A phenylalanine on a short helix, beside the edge of a β-strand, sat at the heart of the site on small ribosomal subunit protein uS10c from Thalassiosira pseudonana. All structures and binding effects described here were computed, and nothing was measured.

Target sequence: MEIKPNEKIRVRLESFNHELLNTSCQKIMEITQNNNVDNVGVVSLPTDKRIYCVLRSPHVNKDSREHFEIRTHKRILEISYDSSVNIFDLLVKSDLPPGVLYRICLS

Starting minibinder, 82 residues: SDEDERSKRLLEQMKAFAEYLEEELDELEQTDDEEVKEIAKKLKKRLKSLKKDGGEIDLSVYFQIYNRIKFLKAIVEKEKNN

That phenylalanine, target F88, was surrounded by binder M14, F17, I57, L59 and Y62. Binder residues 55–60 ran alongside the target strand, making backbone hydrogen bonds to its Y102, I104 and L106. Each trial applied one or more swaps to the best binder so far, called the baseline.

Trial 1 was R9A/I57S/D58F/Y62N. R9 had formed a salt bridge with target E7, I57 and Y62 had flanked target F88, and D58 had only grazed the strand. The variant was predicted to bind far more weakly. No reliable pose emerged, but stripping two hydrophobic neighbours from F88 was a plausible cause.

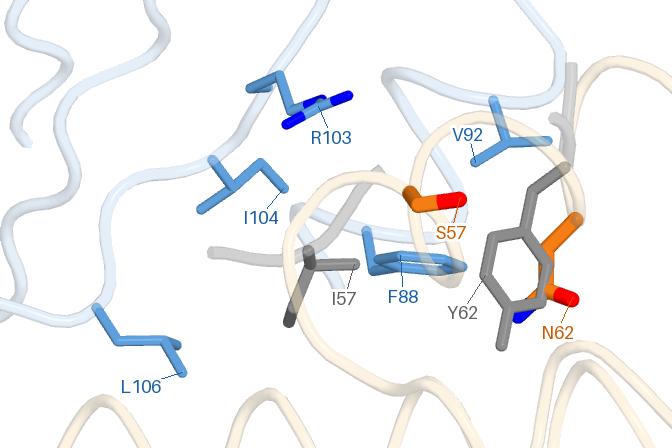
I57S and Y62N on the earlier pose near target F88, V92 and L106, with old side chains gray, new ones orange and target residues blue. In every panel, a dashed line is a polar contact in that particular model; a bond that most other predictions lack is treated as absent in the text.

Trial 2, F17Y, added a hydroxyl to a ring lying against target F88, D89, V92 and K93. The modelled interface deteriorated. Y17 no longer touched D89, while binder Y62 lost V92 and binder Y66 lost K93, suggesting that the polar group disturbed nearby packing.

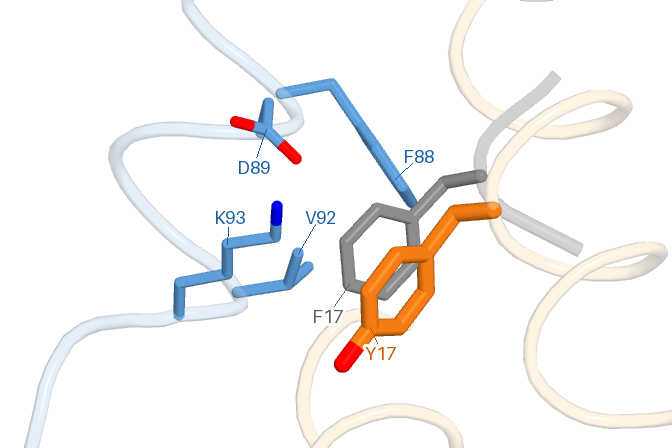
F17Y beside target F88, D89, V92 and K93.

Trial 3 combined F17M/L59F/S60D/Y62G. F17, L59 and Y62 had all met target F88 and V92, and S60 had hydrogen-bonded to the backbone of target Y102. Predicted binding was much weaker. The binder could not be placed with confidence; crowding at 59 or the missing ring at 62 may have contributed.

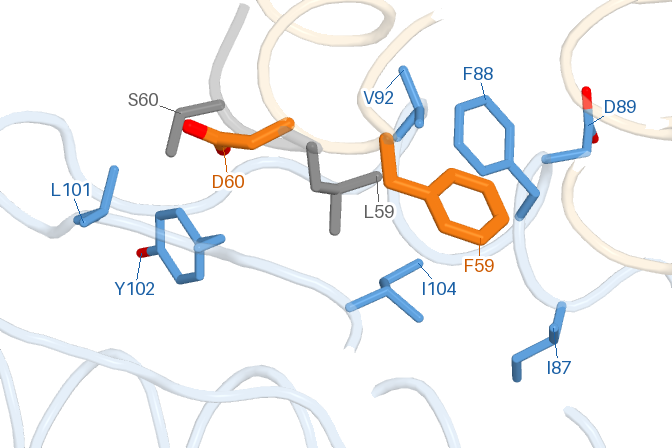
L59F and S60D, laid onto the earlier pose, near target F88, Y102 and I104.

In trial 4, L10W/E56Y/S60F/F63W replaced side chains that had touched target L106, paired with R12 and R103, bonded to Y102 and rested on L96, respectively. The modelled interface deteriorated severely. There was no dependable pose to inspect, though so much aromatic bulk may not have fitted.

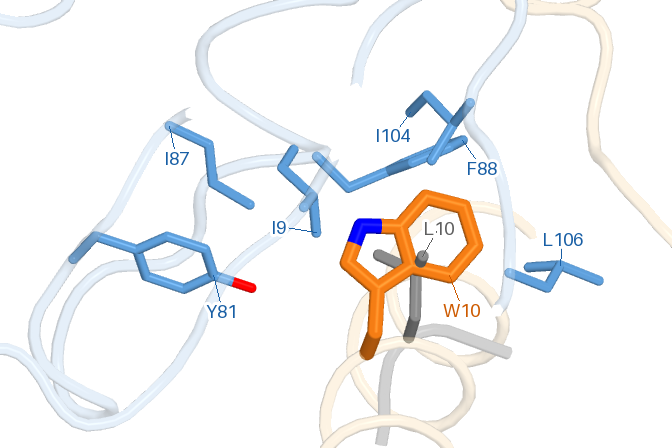
L10W among target I9, F88, I104 and L106.

Trial 5, E3K, reversed a charge that had no lasting contact with the target. Predicted binding was about the same. K3 reached target S107, apparently too peripheral a contact to matter, and the swap was not kept.

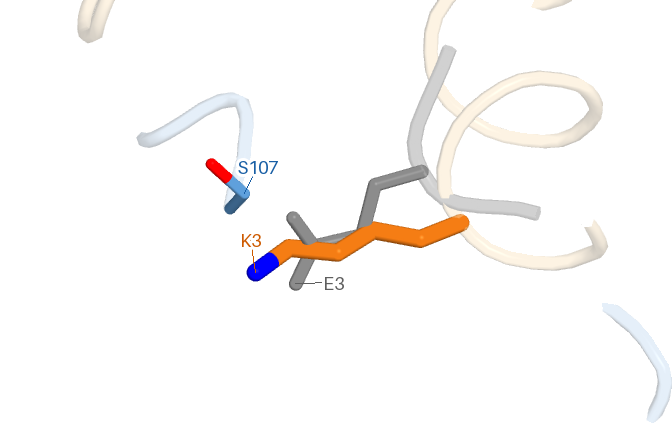
E3K next to target S107.

Trial 6 was R9M/Q13H/F17Y/I57V. R9 had paired with target E7, Q13 had bonded to the backbone of target F88, and F17 and I57 had leaned on that same residue. This design was predicted to bind far more weakly and gave no trustworthy pose. F17Y had been unfavorable alone, but its share here could not be separated.

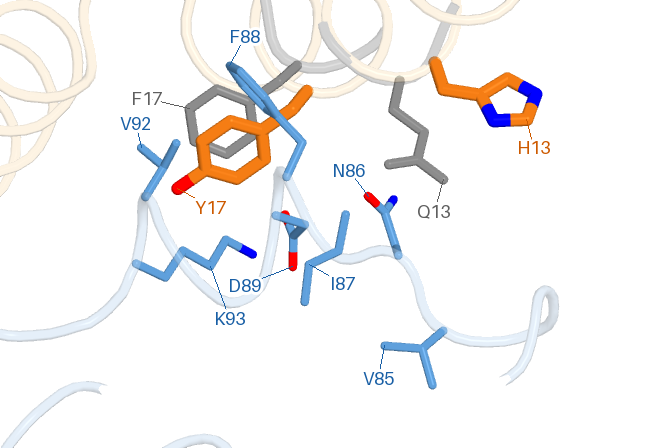
F17Y and Q13H, overlaid on the earlier pose, near target N86, F88 and V92.

Trial 7, Q13R, replaced the glutamine that had touched target N86 and bonded to the F88 backbone. The variant was predicted to bind more weakly. R13 bonded instead to the backbone of target S83 and V85, while binder L11 reached target L106 and binder E56 reached target C105. These gains apparently did not repay the loss in this setting.

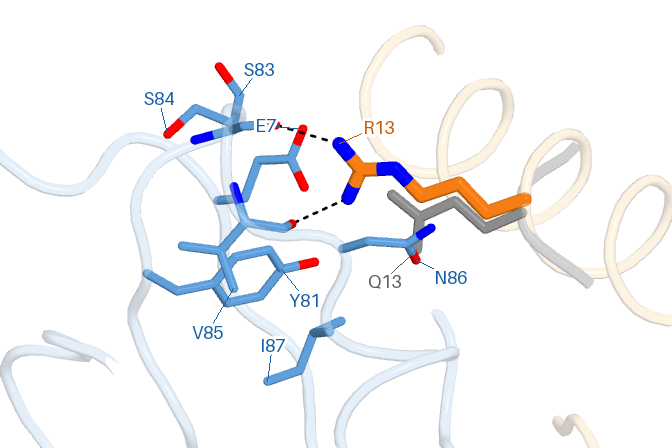
Q13R with target S83, V85 and N86.

Trial 8 combined S7A/Q13R/F17M/F63I. S7 and Q13 had bonded to the target backbone at L106 and F88, F17 had covered the target helix, and F63 had touched target L96. The modelled interface improved greatly, and all four swaps entered the baseline.

A7 and binder L11 now nestled against target L106. R13 again bonded to target S83 and V85, but this time also held N86. M17 retained target F88, D89 and V92, and I63 reached target V92 and Y102 as well as L96. Aliphatic side chains may have fitted this surface better than rigid rings and let the arginine settle, although no single swap could be credited.

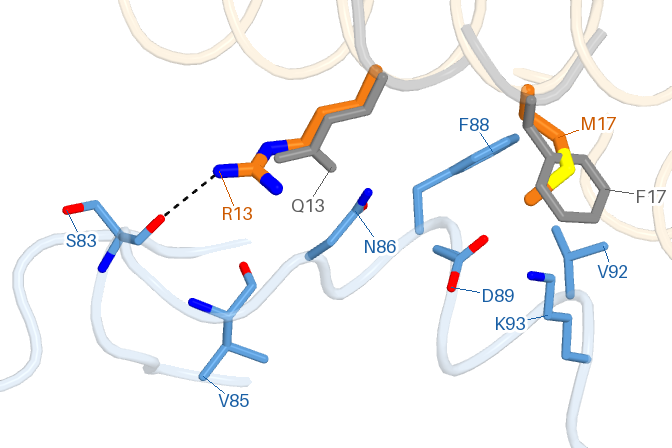
Q13R and F17M with target S83, V85, N86, F88 and V92.

Trial 9, S60T, added a methyl group to a residue hydrogen-bonded to target Y102. The modelled interface was essentially unchanged, and serine stayed. T60 made the same bonds, so either small hydroxyl side chain seemed to serve.

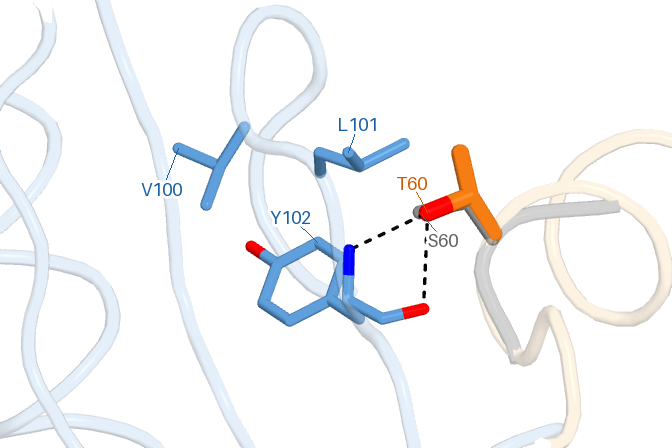
S60T beside target V100, L101 and Y102.

Trial 10, R6I, removed a positive charge lying close to target K8. Predicted binding held level, and the swap was dropped. I6 touched target E7 while binder L11 lost target L106; any repulsion relieved was probably minor.

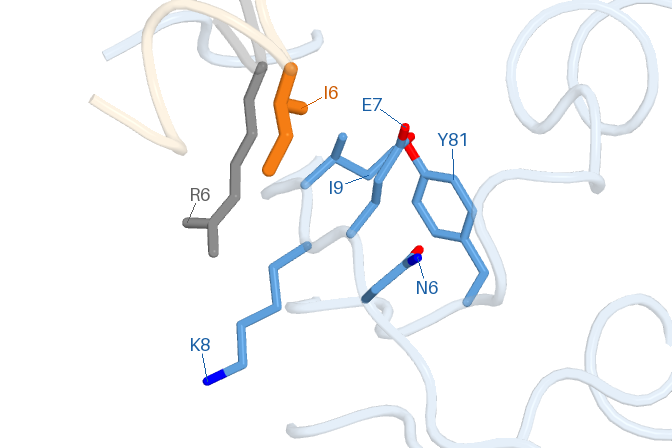
R6I near target E7 and K8.

Trial 11 was A7N/D58Y/I63G/Y66R. In this baseline D58 had a salt bridge to target R103, A7 had touched target L106, and I63 and Y66 had shared target V92. The design was predicted to bind much more weakly. G63 scarcely reached V92, R66 kept only target K93, and Y58 lay on target L101 and R103 without the charge pair. The backbone bond from binder G55 to L106 also disappeared. Uncovering the hydrophobic patch around V92 was one likely cost.

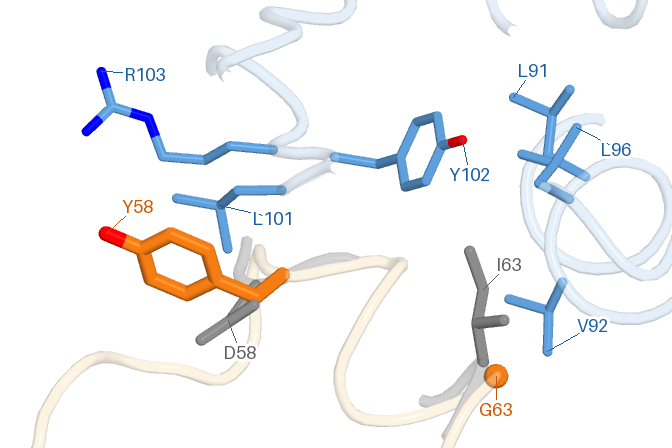
D58Y and I63G with target V92, L96, L101 and R103.

Trial 12, G55D, gave a side chain to the loop residue bonded to the backbone of target L106. The prediction hardly moved, so glycine remained. D55 kept that bond and touched target S107, and binder D53 paired with target R103, perhaps offset by binder L11 leaving L106.

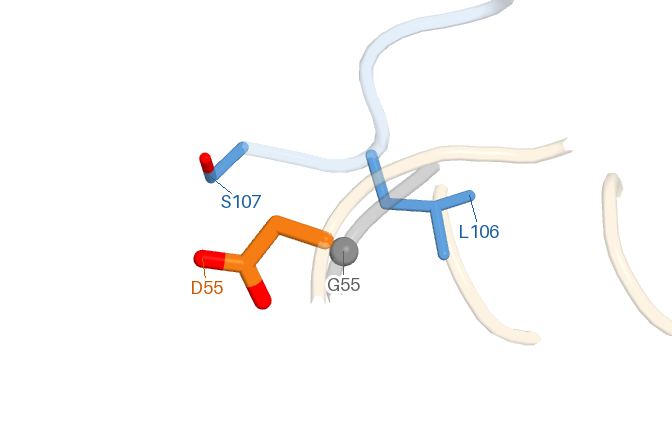
G55D beside target L106 and S107.

In trial 13, I63V shortened a side chain touching target V92, L96 and Y102. The modelled interface was comparable, and the baseline stood. V63 lost only Y102, a contact that therefore looked dispensable.

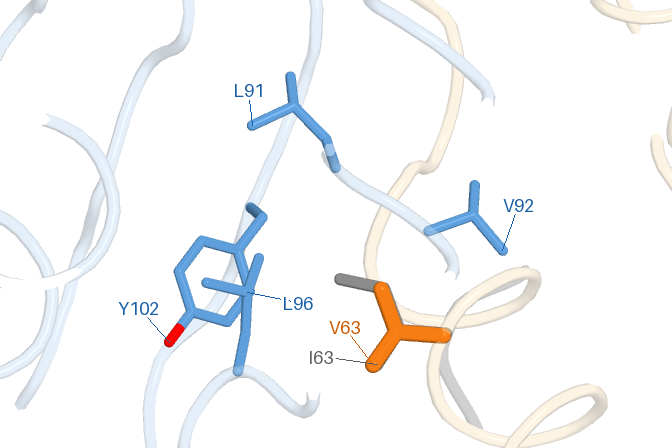
I63V near target V92, L96 and Y102.

Trial 14 combined L10F/E56K/L59A/S60A. L10 had met target I9, F88 and L106, and E56 had paired with target R12 and R103. L59 had sat among target F88, L91, Y102 and I104, with binder S60 bonded to Y102. Predicted binding fell sharply. F10 gained target I87 and I104, but K56 faced the like charge of R103, A59 lost F88 and L91, and A60 lost its bonds. Repulsion, an emptied pocket and looser strand pairing could each have contributed.

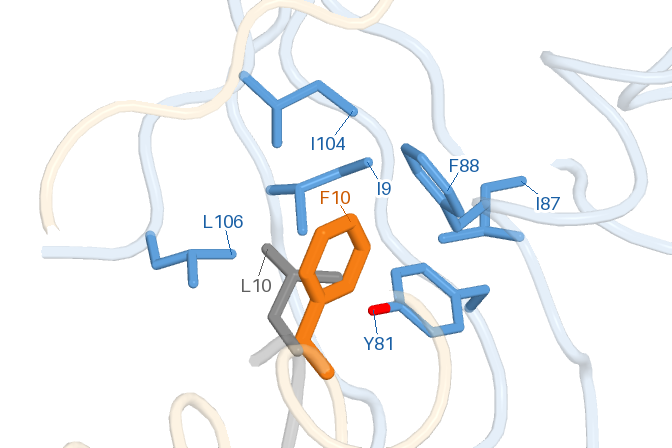
L10F among target I9, I87, F88, I104 and L106.

Trial 15 was A7F/D58Y/L59I/Y66D. A7 had touched target L106, D58 had paired with target R103, L59 had filled the pocket beside target F88, and Y66 had covered target V92 and K93. The modelled interface deteriorated greatly. F7 and I59 kept their partners, but Y58 traded the salt bridge for a hydrogen bond and D66 all but left the helix. Placing a carboxylate by hydrophobic V92 may have been costly.

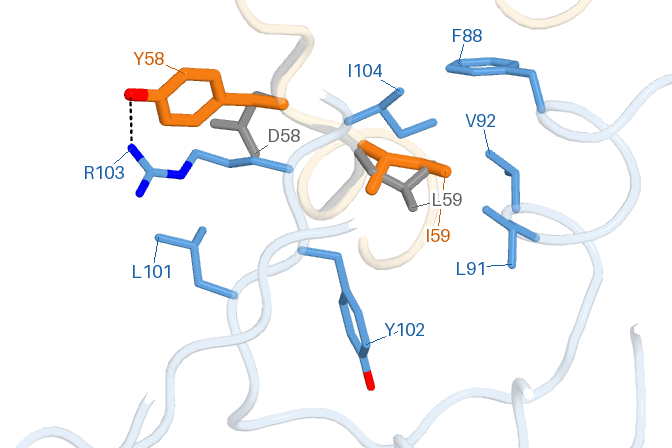
L59I and D58Y with target F88, L91, Y102 and R103.

Trial 16, D58N, neutralized a partner of target R103. Predicted binding stayed much the same, and aspartate was retained. N58 merely brushed the strand, which implied that this salt bridge contributed little.

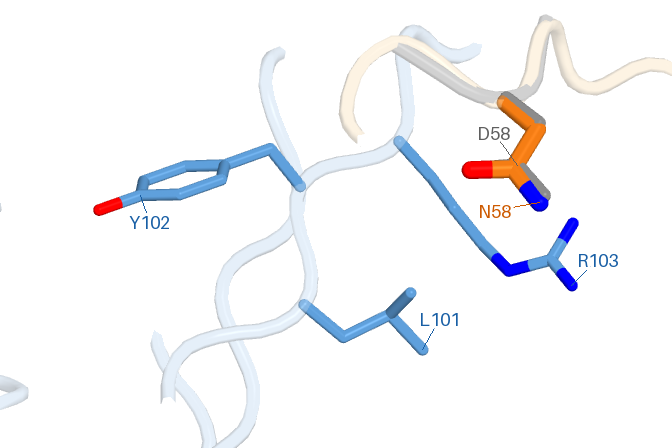
D58N alongside target L101, Y102 and R103.

Trial 17 brought together L10F/Y20Q/G55F/L59W. L10 and L59 had both touched target F88, Y20 had skimmed target K93, and G55 had bonded to target L106. The variant was predicted to bind far more weakly. F10 spread onto target I104 and C105, but W59 exchanged target L91 for V92, and binder I57 lost F88. The larger rings may have distorted the core, though the contacts gave no clear explanation.

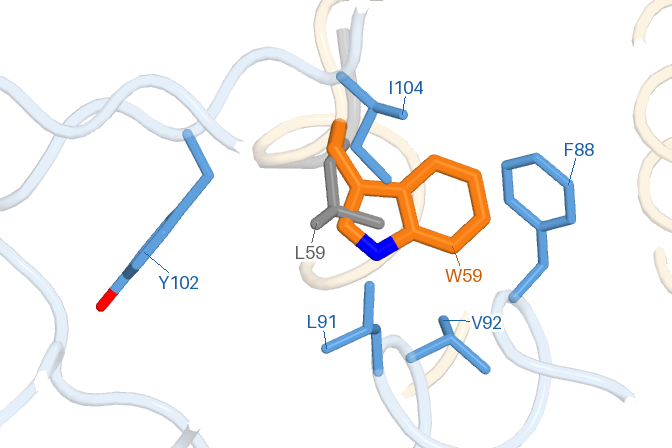
L59W among target F88, L91, V92, Y102 and I104.

Trial 18, M14A, trimmed a side chain resting against target F88. The design was predicted to bind more tightly and became the baseline. A14 still touched F88, so the contacts did not explain the gain. Alanine favors helices and may have left the ring more room.

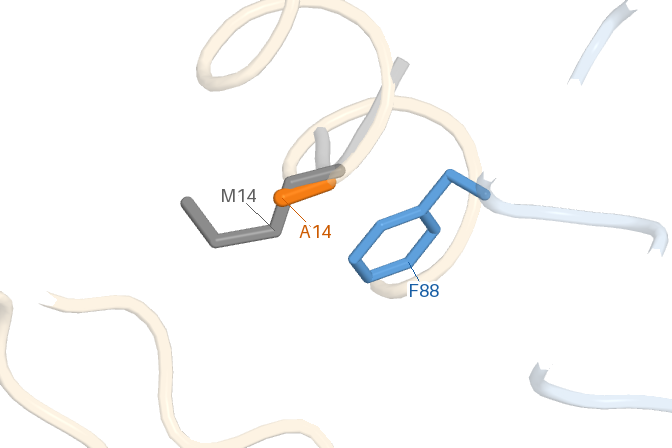
M14A next to target F88.

Trial 19 was E56W/S60W/Y62V/I63W. E56 had paired with target R12 and R103, S60 had bonded to target Y102, and Y62 and I63 had both met target V92. The modelled interface deteriorated drastically, leaving no credible pose. Three tryptophans may have obstructed the close approach needed for strand pairing.

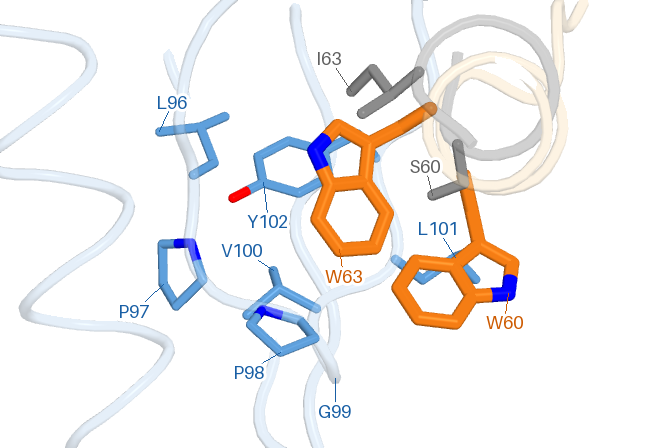
S60W and I63W near target L96, V100, L101 and Y102.

The best design came from trial 18 and carried S7A/Q13R/M14A/F17M/F63I. Its interface was modelled with confidence, and it was predicted to bind far more tightly than the start.

Final sequence: SDEDERAKRLLERAKAMAEYLEEELDELEQTDDEEVKEIAKKLKKRLKSLKKDGGEIDLSVYIQIYNRIKFLKAIVEKEKNN

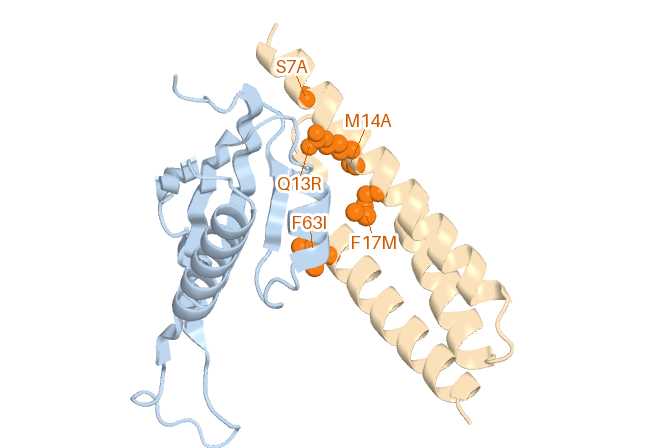
The whole final complex, with the target pale blue, the binder pale orange and side chains that differ from the start as orange spheres.

Against this target, the predictions favored a close hydrophobic fit around its F88, V92 and L106. On the binder, that meant alanine at 7 and 14, medium aliphatic side chains at L10, M17, I57 and L59, isoleucine or valine at 63, and tyrosines at 62 and 66. Support for most of these came from grouped swaps, with only positions 14 and 63 compared directly among the favored choices. Arginine at 13, reaching the target's S83–N86 loop, was favored only alongside its companion swaps.

The predictions also favored intact backbone pairing along binder 55–60, a small hydroxyl side chain at 60, and an acid at 56 facing target R12 and R103. Single charge changes at binder 3, 6, 55 and 58 made little difference. The combinations to avoid were those that loaded the interface with large rings, put a positive charge at 56, or replaced the hydrophobic cover at 57, 59, 62, 63 or 66 with small or polar residues.